The target is a DUF4920 domain-containing protein from Taibaiella.

Target sequence: MMKKIILCSLLSASFGVVPAMAQTATAVSQAKVYGTVAPPVKPYSTHRLATIMQGQQSATLQLVGMAKEVCQKEGCWMTVGMDKRDGYDVLVKVKDHAFVLPKDITGRQVVVSGVVTQKTLSVAEQKHYLEDAGASREAIAKITEPKQVYEMEAVGVAVN

Starting minibinder: NLQELYQAYIRAFFQVYEEIEELVEEVEGKSKKEAEELEELMDEMYDEIWEEYYELYQEEEEEQQ

Computed backbone of the complex, before any changes:
């Protein structure tokens, strides 16, 4: 009962006239698209990856989430996680360095298209990514254990 | 107009993500079951948006051929 009511309300807000007024206030910029733009696959939120990746080492998909950290050197990687949670679940690398990510997109919603695989980051790797992101010594010092993440080779990224 | 269609598709996904993720955050500490139900709703809405996008994408490709 409650699910159907919420679903109808959200669908109306997504496609109705009222969102146009809200979009005018927040839609000053359109999504910037890097790389390939017309994906043939269904998108998933970051919280679904554990379920989707059960029993397989890789999957081709689109991922929706928030950019947490971005490489400040050349913009060739970012981390992606859920908006209201600390940390990240996905390390996104630009496939073949085909494009460069903006360095100032931390906190922006993104859609990433590509191939995801499972990966364990060592303590050293995690610290290296944090150094490239410009993290504080205190944040880097907190890394004391390996971290299970998903690694995604991106062929396309849309930034809200 | 495939680019315009893609932009509309992306905005629809961002809208659903923003609205439902706030709800998930509010209930997660109190009820794991309700959080999972909201996440399933989000996936269902993504499926519907994707199906509409794919149909329109195929129509637009046919017109450009």

All structures and effects on binding described here were predicted by computer, so they are plausible estimates and not measurements.

## Trial 1: position 14

The edit put methionine in place of Phe14, in the binder's first helix. The starting design had no reliable pose from which to read contacts. Computed binding went up, and the variant became the baseline, the best design so far. Met14 lay against target Val64 and Gln109, where a flexible side chain perhaps fitted better than a rigid ring.

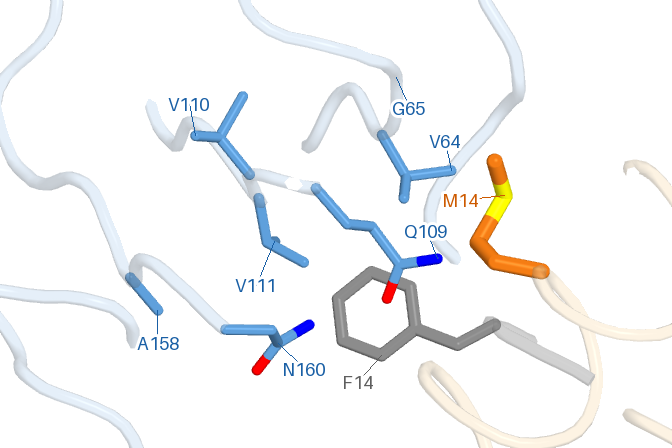
Methionine (orange) in place of Phe14 (gray), with target residues in blue, including Val64, Gln109 and Val111. Here and below, any dashes link polar atoms that lie close in one sampled model; the discussion ignores those that don't recur across predictions.

## Trial 2: position 10

Tyrosine went in place of Ile10, a first-helix residue resting on target Pro43. Predicted affinity was lower, and the baseline stayed. The variant could not be placed with confidence, possibly because the ring was too bulky for this spot.

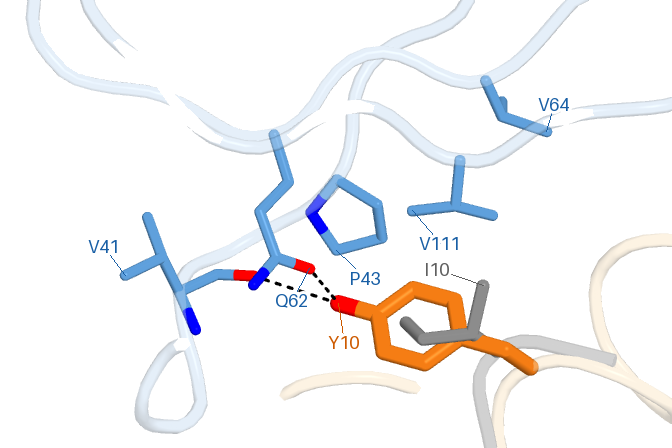
Tyrosine in place of Ile10, with target Pro43, Val64 and Val111.

## Trial 3: positions 3, 6 and 50

This trial put glutamate in place of Gln3, histidine in place of Tyr6 and, in the second helix, tyrosine in place of Trp50. Gln3 had touched target Pro39. Tyr6 had contacted target Pro39 and Pro43 and hydrogen-bonded to Gln62 and the Val41 backbone, while Trp50 had covered target Pro40 through Pro43. Together the edits were predicted to be damaging, and they were dropped. No dependable pose emerged, and no single edit could be blamed.

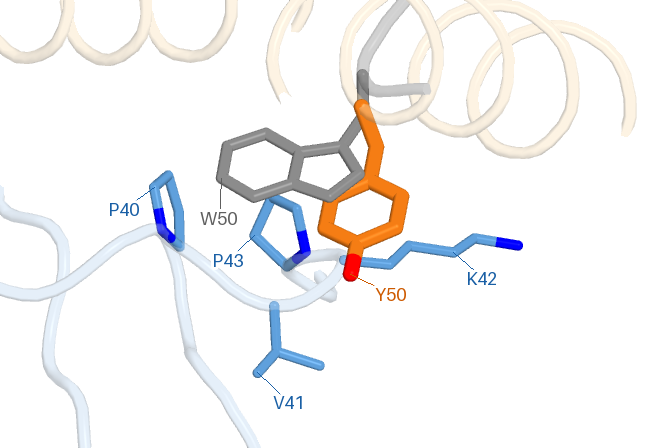
Tyrosine in place of Trp50, with target Pro40 through Pro43.

## Trial 4: positions 6, 37 and 52

The edits were alanine in place of Tyr6, proline in place of Glu37 and asparagine in place of Glu52. Tyr6 had the contacts just described. In the second helix, Glu37 had formed a salt bridge with target Lys3, and Glu52 had no lasting partner. Computed binding went down sharply, and the set was discarded. The pose became uncertain. Removing the ring or putting proline into a helix could each have contributed.

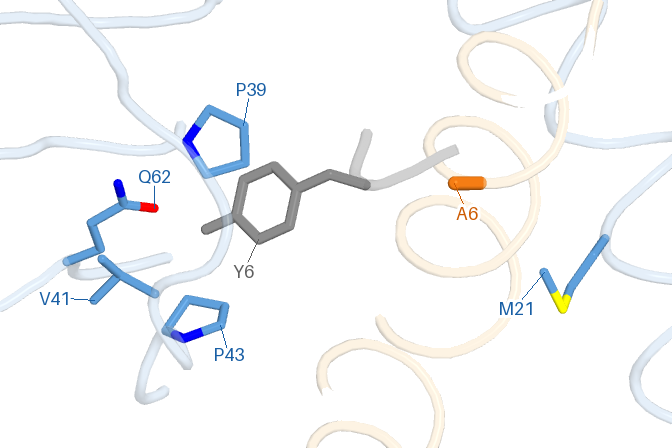
Alanine in place of Tyr6, overlaid on the baseline's pose with target Pro39, Val41, Pro43 and Gln62.

## Trial 5: position 7

Arginine was tried in place of Gln7, which only grazed target Val37, Ala158 and Asn160. The edit was predicted to be tolerated, with about the same affinity, so the baseline stood. Arg7 reached target Ala31, but binder Glu21 lost its hold on target Asp83, and the two changes may have cancelled out.

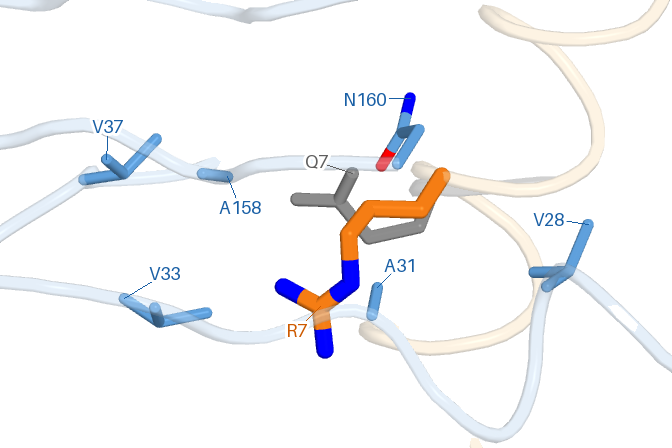
Arginine in place of Gln7, with target Ala31, Val37, Ala158 and Asn160.

## Trial 6: position 57

Tryptophan went in place of Tyr57, which sat late in the second helix against target Pro40. Predicted affinity was higher, and the edit was carried forward. Trp57 covered both target Pro39 and Pro40, probably because its broader face suited the adjacent proline rings. The binder also shifted, bringing its Tyr9 onto target Pro43 and Met14 onto Val110, while its Tyr6 lost its hydrogen bonds.

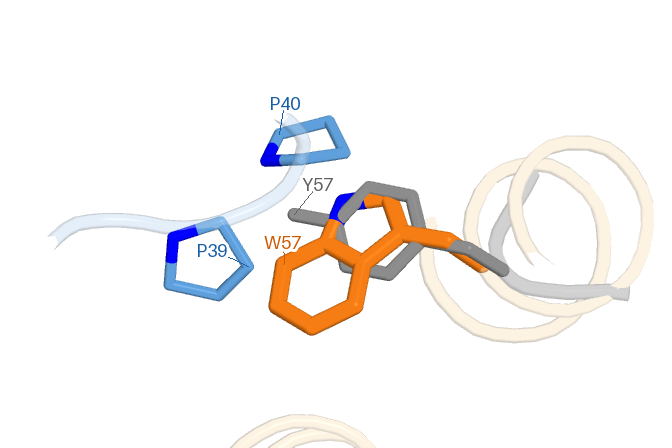
Tryptophan in place of Tyr57, with target Pro39 and Pro40.

## Trial 7: position 15

The edit was arginine in place of Gln15, a first-helix residue with no consistent target contact. Computed binding went down, leaving the baseline unchanged. Arg15 found no partner either, so its own contacts did not explain the result. The pose moved, however, undoing the gains at binder Tyr9 and Met14 while restoring Tyr6's hydrogen bonds.

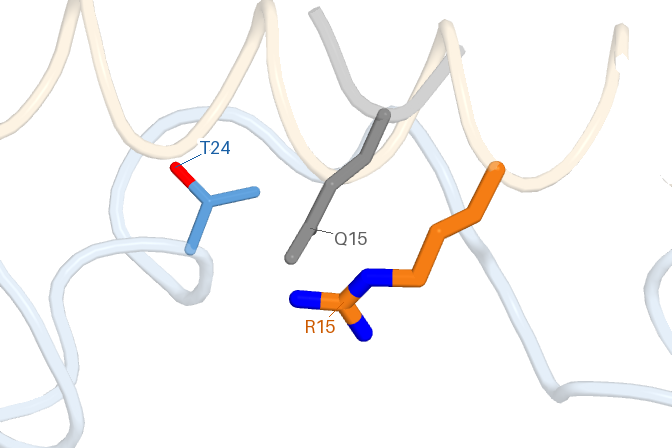
Arginine in place of Gln15, with target Thr24.

## Trial 8: position 43

Lysine went in place of the binder's Asp43, a second-helix residue that hydrogen-bonded to target His47 and formed a salt bridge with Arg48. Predicted affinity was far lower, and aspartate was retained. The variant had no reliable pose. Reversing the charge likely turned attraction to target Arg48 into repulsion.

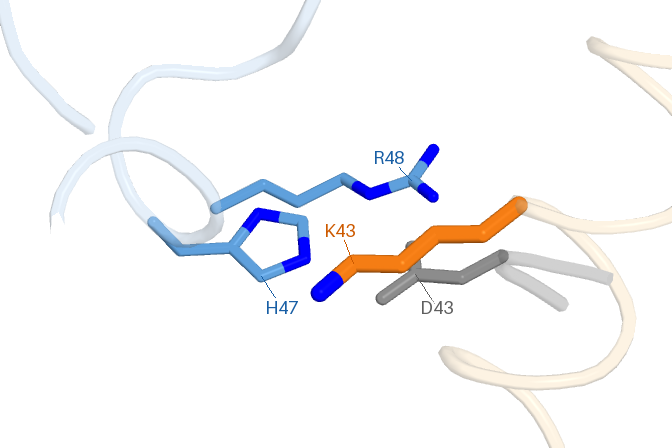
Lysine in place of Asp43, overlaid on the baseline's pose with target His47 and Arg48.

## Trial 9: position 46

Threonine was put in place of Tyr46, which reached from the second helix to target Lys42 and Pro43 and hydrogen-bonded to the latter's backbone. This was predicted to be damaging and was not kept. Thr46 made no steady contact, presumably being too short. The binder moved, losing contacts with target Lys3 and Leu11.

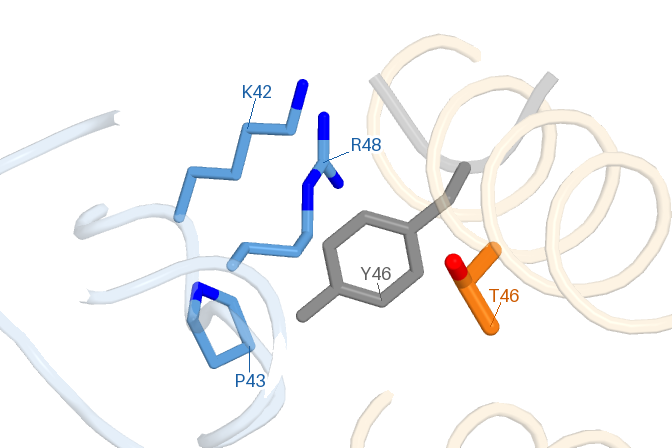
Threonine in place of Tyr46, with target Lys42, Pro43 and Arg48.

## Trial 10: positions 4, 7 and 11

The first helix received alanine in place of Glu4, serine in place of Gln7 and glutamine in place of Arg11. Glu4 had brushed target Ala25 and Thr26, Gln7 had rested on target Gln30, and Arg11 had hydrogen-bonded to target Asn160 and the Ser29 backbone. Computed binding went down, and the baseline held. No trustworthy pose remained. The shorter side chains may have fallen short of their partners, though their effects could not be separated.

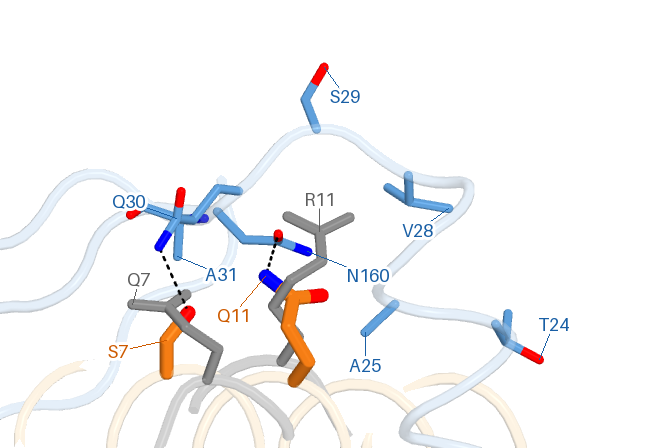
Glutamine in place of Arg11 and serine in place of Gln7, with target Ser29, Gln30, Ala31 and Asn160.

## Trial 11: positions 13, 17 and 50

This trial combined isoleucine in place of Phe13, histidine in place of Tyr17 and tyrosine in place of Trp50. In the first helix, Phe13 had only skimmed target Met21, Pro43 and Val64, while Tyr17 had contacted target Ser45 and Val64 and hydrogen-bonded to Arg48. Trp50 still covered target Pro40 through Pro43. The combination was predicted to be advantageous and became the baseline.

In a shifted pose, Ile13 settled onto target Pro43 and Val64. His17 met target Gly65, Asp83 and Gln109, hydrogen-bonding to Asp83, and Tyr50 kept tryptophan's partners. Smaller side chains may have let the first helix seat better, but no edit could be credited alone. Tyr50 had also been in the set dropped in trial 3.

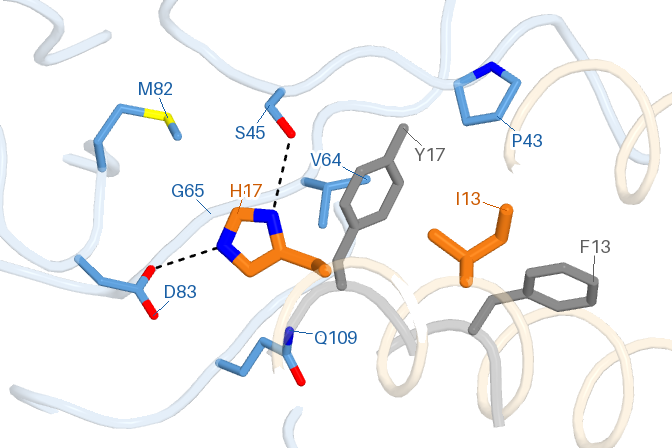
Histidine in place of Tyr17 and isoleucine in place of Phe13, with target Pro43, Val64, Gly65 and Asp83.

## Trial 12: position 46

Leucine was tried in place of Tyr46, which now lay on target Pro43 and Val64. Computed binding went down steeply, so tyrosine stayed. The variant could not be confidently positioned. Taken with the threonine result, this suggested that the site needed tyrosine's reach, ring or hydroxyl, and that hydrophobicity alone was insufficient.

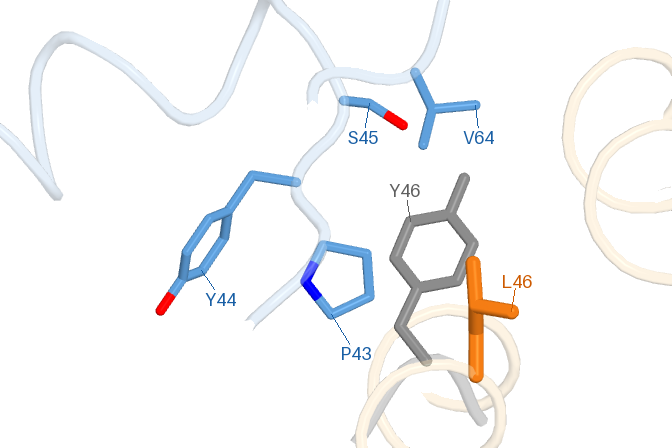
Leucine in place of Tyr46, overlaid on the baseline's pose with target Pro43, Tyr44, Ser45 and Val64.

## Trial 13: position 10

Valine went in place of Ile10, by now in contact with target Val111 and Ala158. Predicted affinity was higher, and the edit was adopted. Val10 kept both partners. Binder Ile13 gained target Val111 and His17 gained Met82, although Met14 and His17 each shed other contacts. Space here was probably tight, which would also fit the earlier tyrosine result.

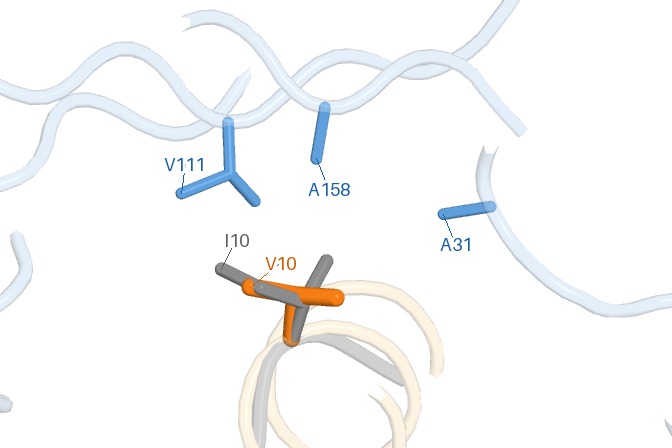
Valine in place of Ile10, the old binder overlaid on the new pose, with target Ala31, Val111 and Ala158.

## Trial 14: position 11

The edit put lysine in place of Arg11, which now made only glancing contact with target Ser29 and Asn160. Computed binding was essentially unchanged, and the baseline kept arginine. Lys11 hydrogen-bonded to both residues, but such bonds may have gained little over bonds to water.

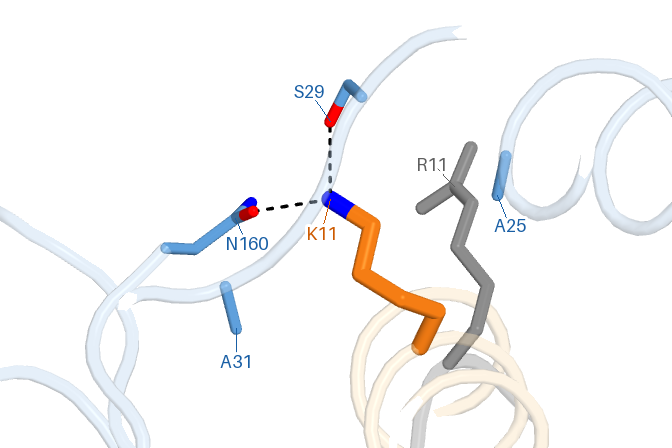
Lysine in place of Arg11, with target Ser29 and Asn160.

## Trial 15: positions 39, 47 and 59

The second helix received histidine in place of Glu39, tryptophan in place of Asp47 and aspartate in place of Glu59. Glu39 had hydrogen-bonded to target His47 and formed a salt bridge with Arg85. Asp47 had paired with target Lys42, and Glu59 had no regular contact. The set was predicted to be severely damaging and was dropped. No reliable pose was found. Removing acids that faced basic target residues was a likely cause, though no edit was tested alone.

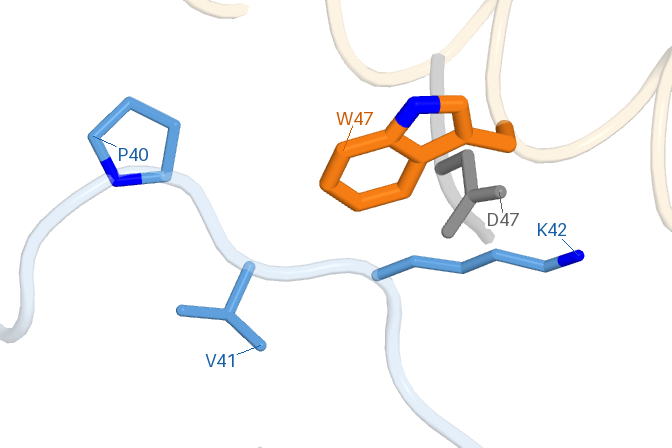
Tryptophan in place of Asp47, with target Pro40, Val41 and Lys42.

## Trial 16: position 6

Isoleucine went in place of Tyr6, which by now lay against target Val33, Val37 and Ala38. Computed binding went up, making this the new baseline. Ile6 kept Val37 and Ala38. As the pose adjusted, binder Tyr46 gained contact with target Val64, while Val10 lost Val111 and Trp57 lost Val37. A compact hydrophobic side chain seemed to suit this nonpolar patch. Histidine and alanine had been tried only alongside other edits, in an earlier pose.

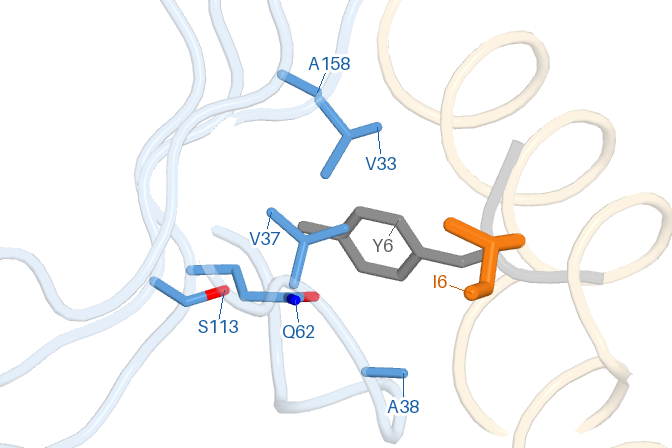
Isoleucine in place of Tyr6, with target Val33, Val37 and Ala38.

## Trial 17: position 7

Threonine was put in place of Gln7, which rested on target Gln30 and hydrogen-bonded to the Ala31 backbone. Predicted affinity was much lower, and glutamine stayed. Thr7 held no steady contact, and the shifted binder lost the packing of its Tyr9 on target Gln62 and Tyr46 on Tyr44. Length probably mattered, since arginine had been tolerated and serine had been part of a damaging set.

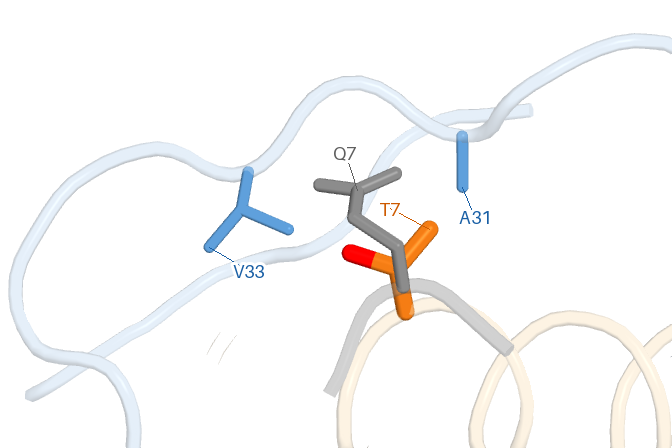
Threonine in place of Gln7, the old binder overlaid on the new pose, with target Ala31 and Val33.

## The best design

The design from trial 16 was the best overall, with a confidently modelled interface and far higher predicted affinity than the start. It carried the edits to Ile6, Val10, Ile13, Met14, His17, Tyr50 and Trp57.

Final sequence: NLQELIQAYVRAIMQVHEEIEELVEEVEGKSKKEAEELEELMDEMYDEIYEEYYELWQEEEEEQQ

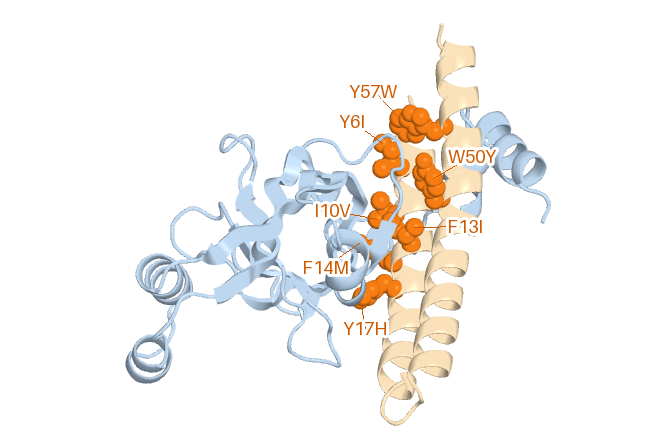
The final complex, with the target pale blue, the binder pale orange and side chains that differ from the start as orange spheres.

## What the predictions favored

On the binder's first helix, the predictions favored modestly sized hydrophobic side chains: Ile6 on target Val37 and Ala38, Val10 on Ala158, Ile13 on Pro43, Val64 and Val111, and Met14 on Gln109 through Val111. Polar support came from binder Gln7, Tyr9 and His17, which hydrogen-bonded to target Ala31, Gln62 and Ser45, respectively. Ile13 and His17 were tested only as part of a group.

On the second helix, they favored aromatic rings along the target's proline-rich stretch from Ala38 to Tyr44, supplied by binder Tyr46, Tyr50 and Trp57. Acids suited the basic residues nearby, with binder Glu39 and Asp43 pairing with target Arg48, and binder Asp47 with target Lys42.

In the binder, the predictions argued against a bulky ring at position 10, a short side chain at 7, arginine at 15, a positive charge at 43, and giving up tyrosine at 46 for leucine or threonine.